Nanobody variants against a DUF3421 domain-containing protein from Agaricomycetes

Target sequence: MEEDYKTDKCPPPPYPHRPPPSGTRIPLQLNSAFPDLAHTNKPACYDADGVSPVFIGSAIFQRSVHPCKIAPHLPIPCRVPYGSAEVEHDGRYDLLPFDPVTMEWVPTSHGRIPHNRDPVAGGYEENGQHLYHAMGRVNGTWVPGKTGEHLEGCNVAFGGGEHIIRNDYEILCWRSAYLSGEK

Starting nanobody (VHH): QVQLVESGGGLVQPGGSLRLSCAASGFLFSGHSMTWVRQAPGKGPEWIATIRSDGGREYDDSTKGRFTISRDNAKNTLYLQMTSLKPEDTALYYCAKPLLSYTEVRKLEFEYRGPGTQVTVSS

Predicted complex (target, then binder):
């Protein structure tokens, strides 16, 4: 920090911002009103009808946290790829607003973390293995879900079931320019 | 087939303790809320406690502080630890998988329930 010669202090230079590894999230539960994101963040994708917005989040279980889809048009919005099912989540969950300035989807396969990228932290298994946000395709529809090295793929909840996708899916990562503070 | 089987009931003196268990099978236990309910002879069902899939707990005021709901997802087992038991706690205790509505986990509406285990608190 440099001192200026007249005021004895200059403001410290801006430090590079380090986002929390999981991003800034909005806590929700069954009776939560869905927040107004229309002018600040866009949906992650649209449901099979092509018009209903779908968002990403993480569902809280007793000893684990699982990336999931949030579909506000459904009666139970939080749907989790868990236990070979599309679980209608009855506990707390966190909405992650998608910010294209700081985040991007990156192609990957077989549970791999893309080289030199930092995935957005999405959750963890009971044994502590990391889970990340993923986007996989089921019958032409993009569906948010989960990935991790131990999963060797991407798991998404769709049509009442859990679908495992090994290739041609995407993982949510921080943009490299954002993490470095260059922008 | 879904099964919920309670155990651990019996005769206990006032001030005593019991731990009830509910063994669950046939559904994804860890993904759903679970509830304890009791029913005394001649009375309607009384909600005791619910534990959600996220581990959050809610209790009826009459037993709060004396009863503790918990779950062991690895064993597919729900528990109710009861302490400082009173004669008024005498009832059939059963576990249930509650219905999930648009806005809440229902307290006295169930997708499945067990046959129950009798708890009798008497001198």
């Amino acid at each position: 920090m440099e001192e200026d010669y007249k005021t004895d202090k200059c403001p410290p230079p801006p430090y590079p911002h380090r986002p929390p590894p999981s991003g800034t999230r909005i806590p929700l539960q069954l009776n939560s009103a869905f927040p107004d994101l229309a002018h600040t963040n866009k949906p992650a994708c649209y449901d099979a009808d092509g018009v209903s917005p779908v968002f990403i989040g993480s569902a809280i279980f007793q000893r684990s946290v699982h990336p999931c889809k949030i579909a506000p048009h459904l009666p139970i919005p939080c749907r989790v790829p868990y236990g070979s099912a599309e679980v209608e989540h009855d506990g707390r969950y966190d909405l992650l607003p998608f910010d294209p300035v700081t985040m991007e989807w990156v192609p990957t396969s077989h549970g791999r973390i893309p080289h030199n990228r930092d995935p957005v932290a999405g959750g963890y298994e009971e044994n502590g293995q990391h889970l990340y946000h993923a986007m996989g395709r089921v019958n032409g529809t993009w569906v948010p879900g989960k990935t991790g090295e131990h999963l060797e793929g991407c798991n998404v909840a769709f049509g009442g079931g859990e679908h495992i996708i090994r290739n041609d899916y995407e993982i949510l990562c921080w943009r490299s320019a954002y993490l470095s503070g260059e922008k | 087939q879904v099964q919920l089987v309670e155990s651990g009931g019996g005769l206990v003196q006032p001030g005593g303790s019991l731990r009830l268990s509910c063994a669950a099978s046939g559904f994804l236990f860890s993904g759903h809320s679970m509830t304890w309910v009791r029913q005394a002879p001649g009375k309607g069902p009384e909600w005791i406690a619910t534990i959600r899939s996220d581990g959050g707990r809610e209790y009826d005021d009459s037993t709060k502080g004396r009863f503790t709901i918990s779950r062991d997802n690895a064993k597919n087992t729900l528990y109710l630890q009861m302490t400082s038991l009173k004669p008024e706690d005498t009832a059939l205790y059963y576990c249930a998988k509650p219905l999930l509505s648009y806005t809440e986990v229902r307290k006295l509406e169930f997708e499945y329930r067990g046959p129950g285990t009798q708890v009798t608190v008497s001198s």

The site consisted mostly of target loops, with I60, Y82, V87 and E88 contributed by strands. Numbering is sequential along each chain and follows no antibody scheme. Every structure and outcome here is a computed view of the interface, not a laboratory measurement.

In the starting binder, L28 of CDR1 lay against target Y82 and G83, and binder S30 hydrogen-bonded to the same tyrosine. Binder S33 and S53 both hydrogen-bonded to target D90, while D54 of CDR2 formed a salt bridge with target R92. Framework residues R71 and N73 met target Q62. From CDR3, L100 rested among target L30, I76, E88 and D90, Y102 on target P75, and V105 on target D90.

When R52->K/S101->R/Y102->F was applied to the starting binder, predicted binding went up. In CDR2, R52 had held its positive charge close to target R92, whereas the lysine settled against the acidic target D90. Binder D54 also gained a backbone hydrogen bond to target R92. In CDR3, position 101 gave up a faint contact with target L30 and I76, and F102 only grazed target P75 and I76. Relief of charge repulsion was a plausible cause, although the three changes were not separated. All were carried forward, and this variant became the incumbent.

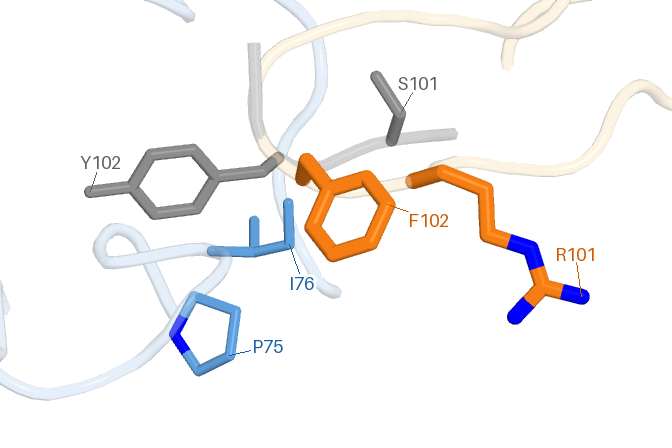
Binder changes Y102->F and S101->R near target P75 and I76, with old side chains in gray, new ones in orange and target residues in blue. Only one of the repeated predictions is pictured each time, with dashes for its possible hydrogen bonds; only those that persist from model to model count as bonds in the text.

Upon L100->N, the complex was predicted to form far less readily. This CDR3 leucine had fitted against target L30, I76, E88 and D90, and with asparagine the binder could not be placed reliably. The two side chains are similar in size, so the likely problem was a polar amide facing the nonpolar target L30 and I76.

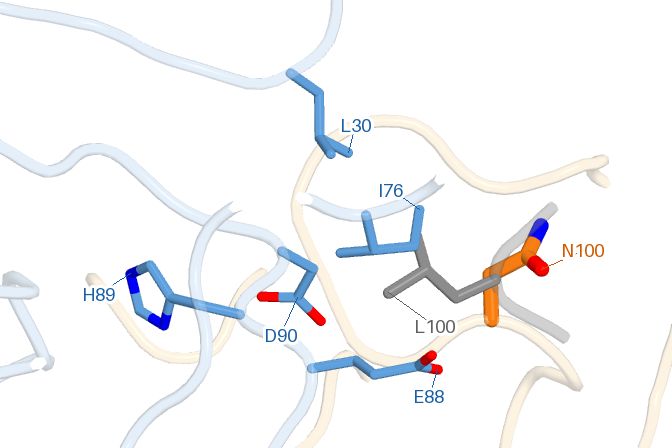
L100->N laid onto the incumbent's pose, with target L30, I76, E88 and D90.

The V105->T variant was compared with the incumbent, and its modelled binding was judged worse. In the incumbent, this CDR3 valine only brushed target L30 and D90. Threonine made no lasting contact, and framework R71 lost its packing against target Q62. Exchanging a methyl for a hydroxyl preserves shape, which suggested that nonpolar character mattered here.

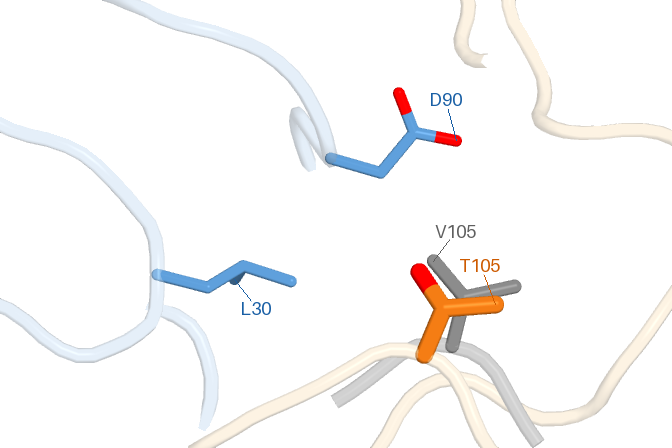
V105->T beside target L30 and D90.

E104->G probably made a better binder, according to the prediction. Glutamate and glycine alike only skimmed target L30, but the neighboring CDR3 residue T103 gained a backbone hydrogen bond to target N31. Glycine may have let the loop adopt a more suitable conformation, or removing the charge may have helped. G104 joined the incumbent.

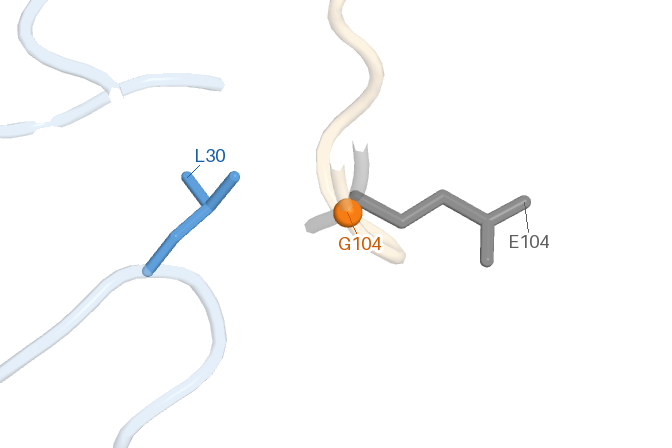
E104->G beside target L30.

With K52->F/L100->F/T103->F applied, expected binding fell steeply. Binder K52 had lain against target D90, L100 had occupied the patch around target L30 and I76, and T103 had bonded through its backbone to target N31. The variant had no dependable bound arrangement. Three aromatic rings may have crowded the interface, but this comparison could not assign the loss to any one of them.

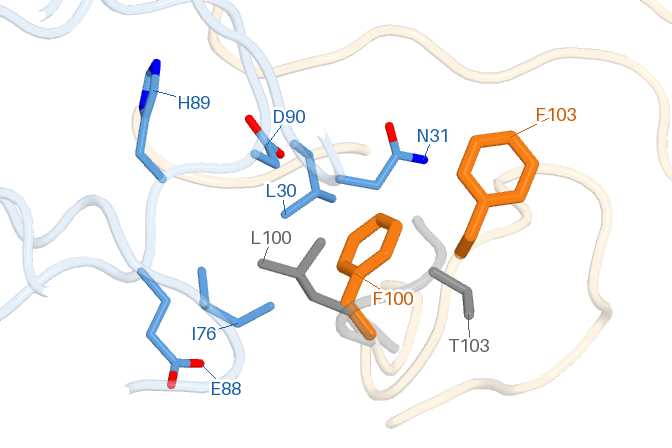
L100->F and T103->F laid onto the incumbent's pose, with target L30, N31, I76, E88 and D90.

After R101->I, the modelled complex formed about as readily as before. Both side chains made only glancing contact with target L30 and I76, and elsewhere binder D54 lost its packing against target F61. A hydrophobic residue apparently gained nothing at this peripheral CDR3 position, so R101 stayed.

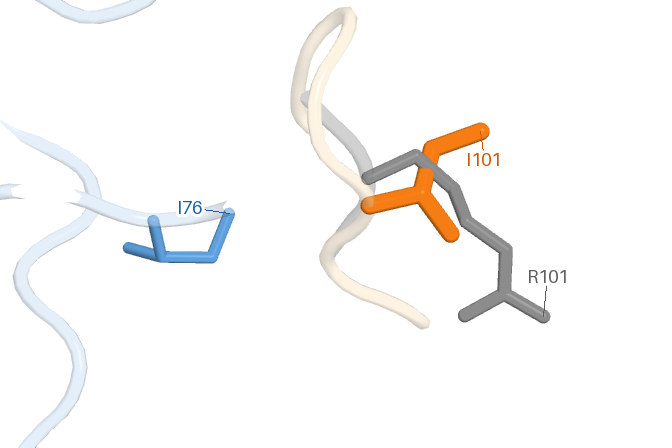
R101->I beside target I76.

L100->N was tried again, now against the incumbent carrying G104, and its predicted binding was judged far worse. The leucine's contacts with target L30, I76, E88 and D90 again gave way to an uncertain placement of the binder. Whatever the glycine had done for CDR3, it had not made the leucine dispensable.

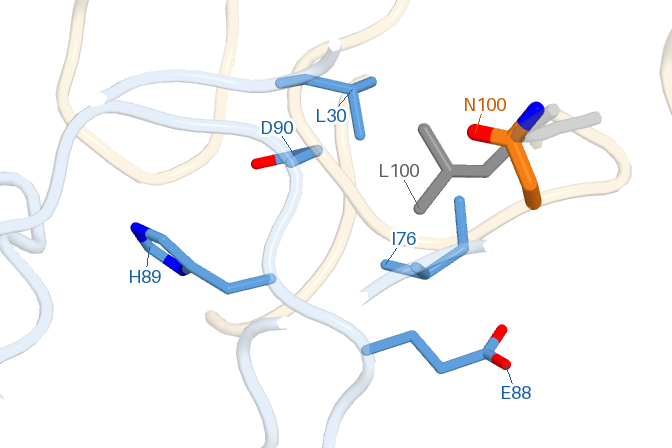
L100->N superimposed on the incumbent's pose, among target L30, I76, E88, H89 and D90.

The prediction marked L28->M as probably a much worse binder. Leucine in CDR1 had rested on target Y82 and G83, while the methionine variant yielded no trustworthy pose. Methionine is also hydrophobic, but longer and more flexible, so shape may have mattered. Without new contacts to inspect, the size of the loss remained unexplained.

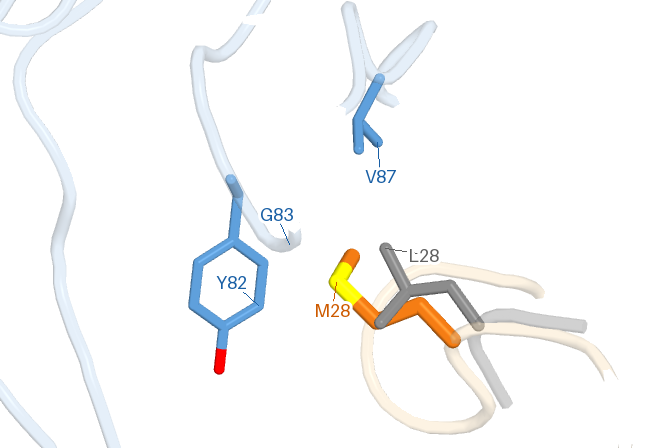
L28->M near target Y82, G83 and V87.

When L28->T/R101->S/F102->R was applied, computed binding stayed about level. Threonine kept the contact with target Y82 and hydrogen-bonded to the backbone of target G83. Serine, like the arginine before it, scarcely reached target L30 and I76. In this incumbent F102 lay against target P75, and R102 preserved that contact while adding hydrogen bonds to the backbones of target P72 and L74. Binder T103 lost its bond to target N31. Gains and losses may have cancelled, and the incumbent was retained.

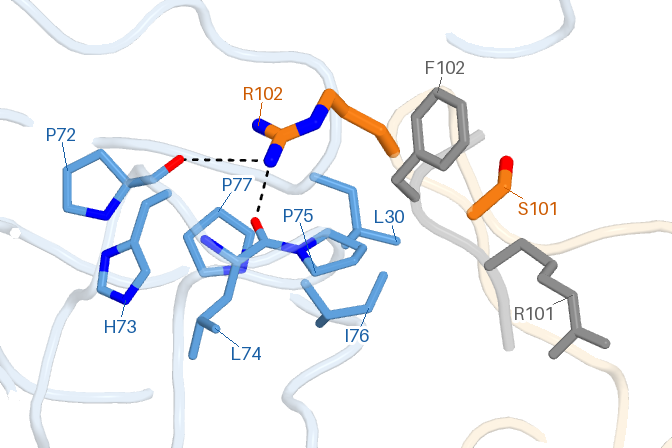
F102->R and R101->S with target L30 and the stretch from P72 to P77.

Upon S53->L, the complex was expected to form much less readily. This CDR2 serine had nestled against target F61 and hydrogen-bonded to target D90 through both its side chain and its backbone. Leucine retained the backbone pairing with target Q62 but lost those other contacts and leaned on target H89. Binder S33 also lost its backbone bond to target D90, and D54 lost both its contact with target F61 and its backbone bond to target R92. A bulky side chain without a hydroxyl seemed to unsettle the surrounding polar network.

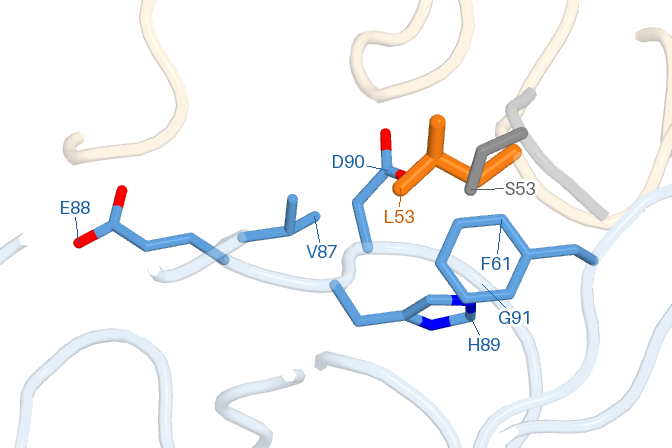
S53->L among target F61, H89, D90 and G91.

The F102->R variant was weighed against the incumbent, and its predicted binding was judged better. Packing at this CDR3 position moved from target P75 to P77, and binder T103 lost its backbone bond to target N31. Arginine can lay its long stem along a proline ring while leaving its charged tip in water, which may have suited this loop. The bonds to target P72 and L74 seen in the earlier triple change did not appear, so they could not explain the gain. R102 was carried forward.

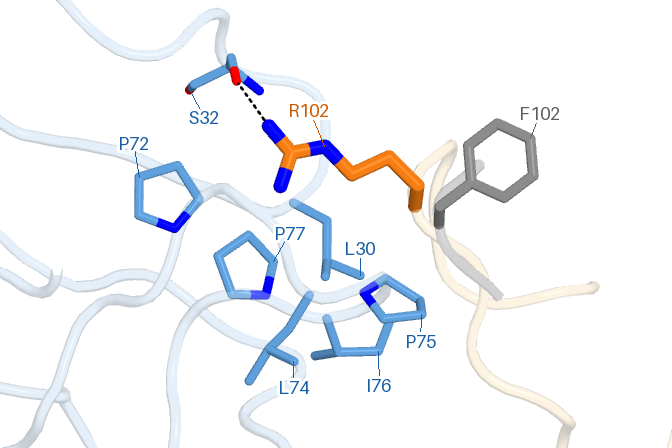
F102->R near target P72, L74, P75, I76 and P77.

L28->S came out of the computation as probably a worse binder. Serine only grazed target Y82 and G83, where leucine had sat firmly, and binder L100 lost its contact with target L30. The small polar side chain probably offered too little surface to the tyrosine ring.

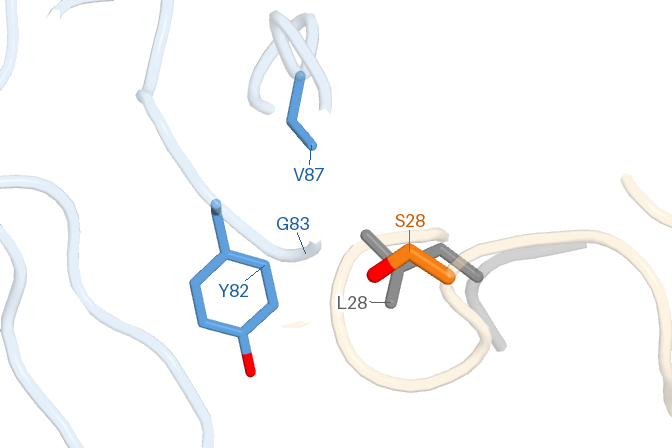
L28->S near target Y82, G83 and V87.

With R101->K in place, predicted binding stayed essentially flat. Lysine kept the positive charge and the same marginal contact with target L30 and I76. Together with the isoleucine result, this suggested that the target asked little of position 101. The incumbent kept its arginine.

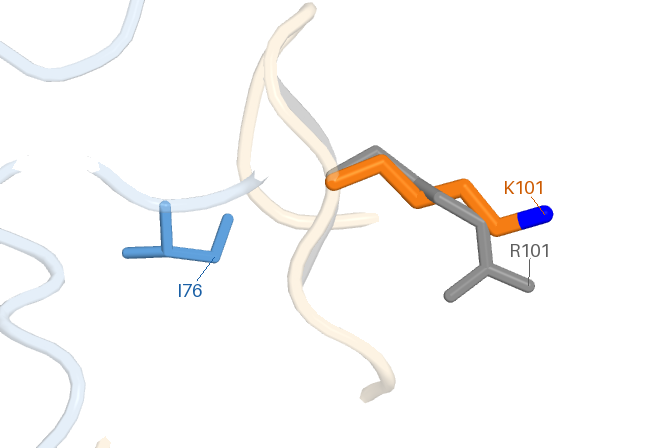
R101->K beside target I76.

Following S53->G, the modelled complex formed far less readily. Glycine preserved the backbone bonds to target Q62 and D90, but lost the side-chain bond to D90 and the packing against target F61. Binder K52 also came away from target D90. Since glycine adds no bulk, crowding could not be the whole story at this position, and the serine side chain itself appeared to be needed.

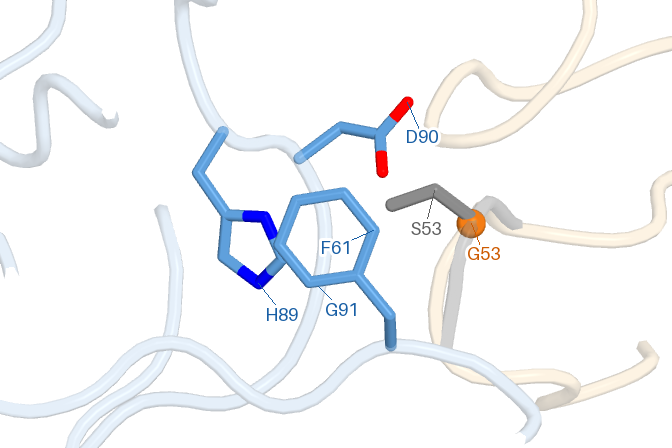
S53->G among target F61, H89, D90 and G91.

The G31->W/S53->H/D54->P variant was set against the incumbent, and its computed binding was judged far worse. G31 of CDR1 had lightly touched target F61, Y82, V87 and D90, and binder S53 had bonded to target Q62 and D90. Binder D54 had lain against target I60, F61 and G91 while holding target R92 through hydrogen bonds and a salt bridge. No reliable pose emerged for the variant. Proline has neither aspartate's charge nor a backbone NH, and the other two changes added bulk, so any of the three could have contributed.

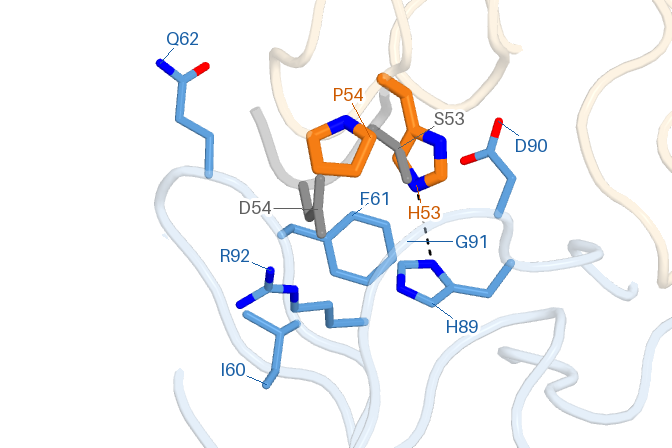
S53->H and D54->P with target I60, F61, Q62, D90 and R92.

For V105->Q, the prediction pointed to a much poorer binder. Glutamine, like valine, made only slight contact with target L30 and D90, so the contacts did not explain the drop. Both polar replacements at this position had fared badly, and one possibility was that valine helped hold CDR3 in shape.

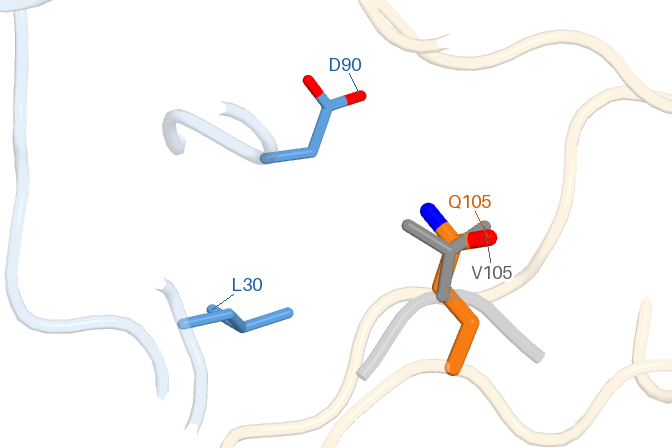
V105->Q beside target L30 and D90.

When L100->F was applied alone, predicted binding went down. The ring reached the same target residues as leucine, namely L30, I76, E88 and D90, and binder R102 gained a backbone-to-backbone bond with target N31. In CDR2, however, K52 lost its contact with target D90 and D54 its contact with target F61. The patch seemed to tolerate a larger hydrophobic residue better than asparagine, though at some cost to the fit nearby.

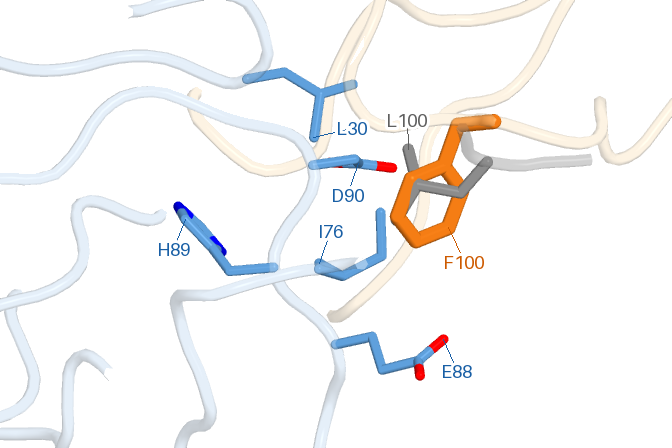
L100->F among target L30, I76, E88, H89 and D90.

Upon L28->H/S33->I/R102->H, the complex was predicted to form much less readily. H28 still lay against target Y82 and G83. In CDR1, I33 kept the backbone bond to target D90 but replaced serine's side-chain bond with simple packing. H102 left target P77 and only skimmed target L30, N31, P75 and I76. Binder K52 also lost its contact with target D90, and D54 its backbone bond to target R92. Covering a carboxylate with a nonpolar group is usually costly, but the change at 33 was never tested alone.

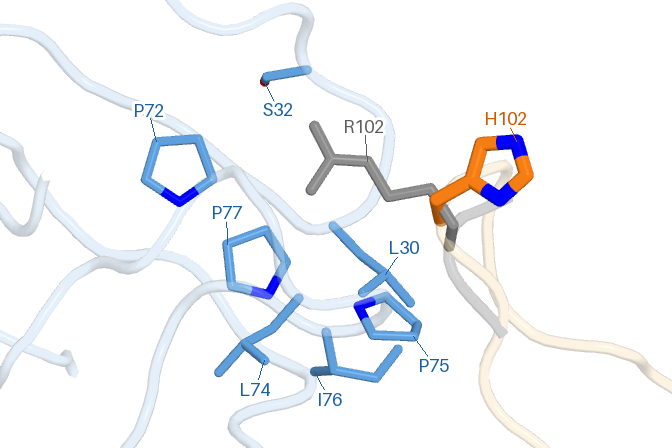
R102->H near target L30, P75, I76 and P77.

The best design overall carried R52->K/S101->R/Y102->R/E104->G relative to the start. It was predicted to bind far better than the starting nanobody, and its interface was modelled with confidence.

Final sequence: QVQLVESGGGLVQPGGSLRLSCAASGFLFSGHSMTWVRQAPGKGPEWIATIKSDGGREYDDSTKGRFTISRDNAKNTLYLQMTSLKPEDTALYYCAKPLLRRTGVRKLEFEYRGPGTQVTVSS

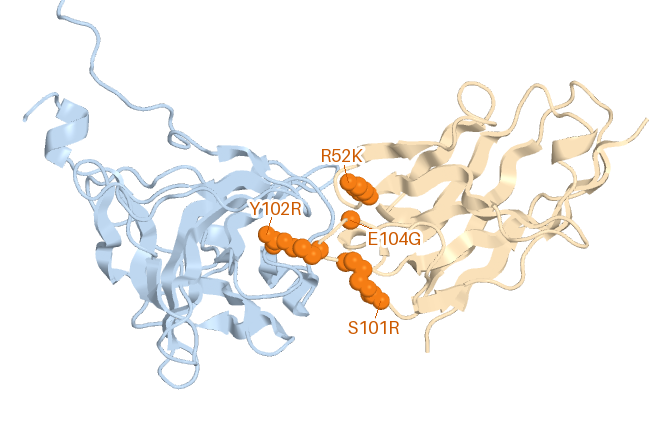
The whole final complex, with the target in pale blue, the binder in pale orange and the side chains that differ from the start as orange spheres.

Against this target, the predictions favored a compact polar network around target D90 and R92. Binder S53 was its best-supported member, since both a larger and a smaller residue cost heavily. Binder S33 supplied another hydroxyl to target D90 and D54 an acidic partner for target R92, though these two were changed only in combination. Lysine at 52 appeared to suit the same region better than arginine, with the same caveat. Binder S30 and N73 kept their hydrogen bonds to target Y82 and Q62 and were never varied.

Around that network, the predictions favored branched aliphatic side chains on the binder: leucine at 100 against target L30 and I76, leucine at 28 against target Y82 and G83, and valine at 105 despite its light contact. Threonine at 28 was tolerated in a variant that also carried the favorable R102. In CDR3, glycine at 104 and arginine at 102 each improved predicted binding as single changes, while position 101 accepted arginine, lysine or isoleucine about equally. The predictions argued against replacing S53, putting polar residues at 100 or 105, enlarging 100 to an aromatic ring, or using serine or even the seemingly conservative methionine at 28.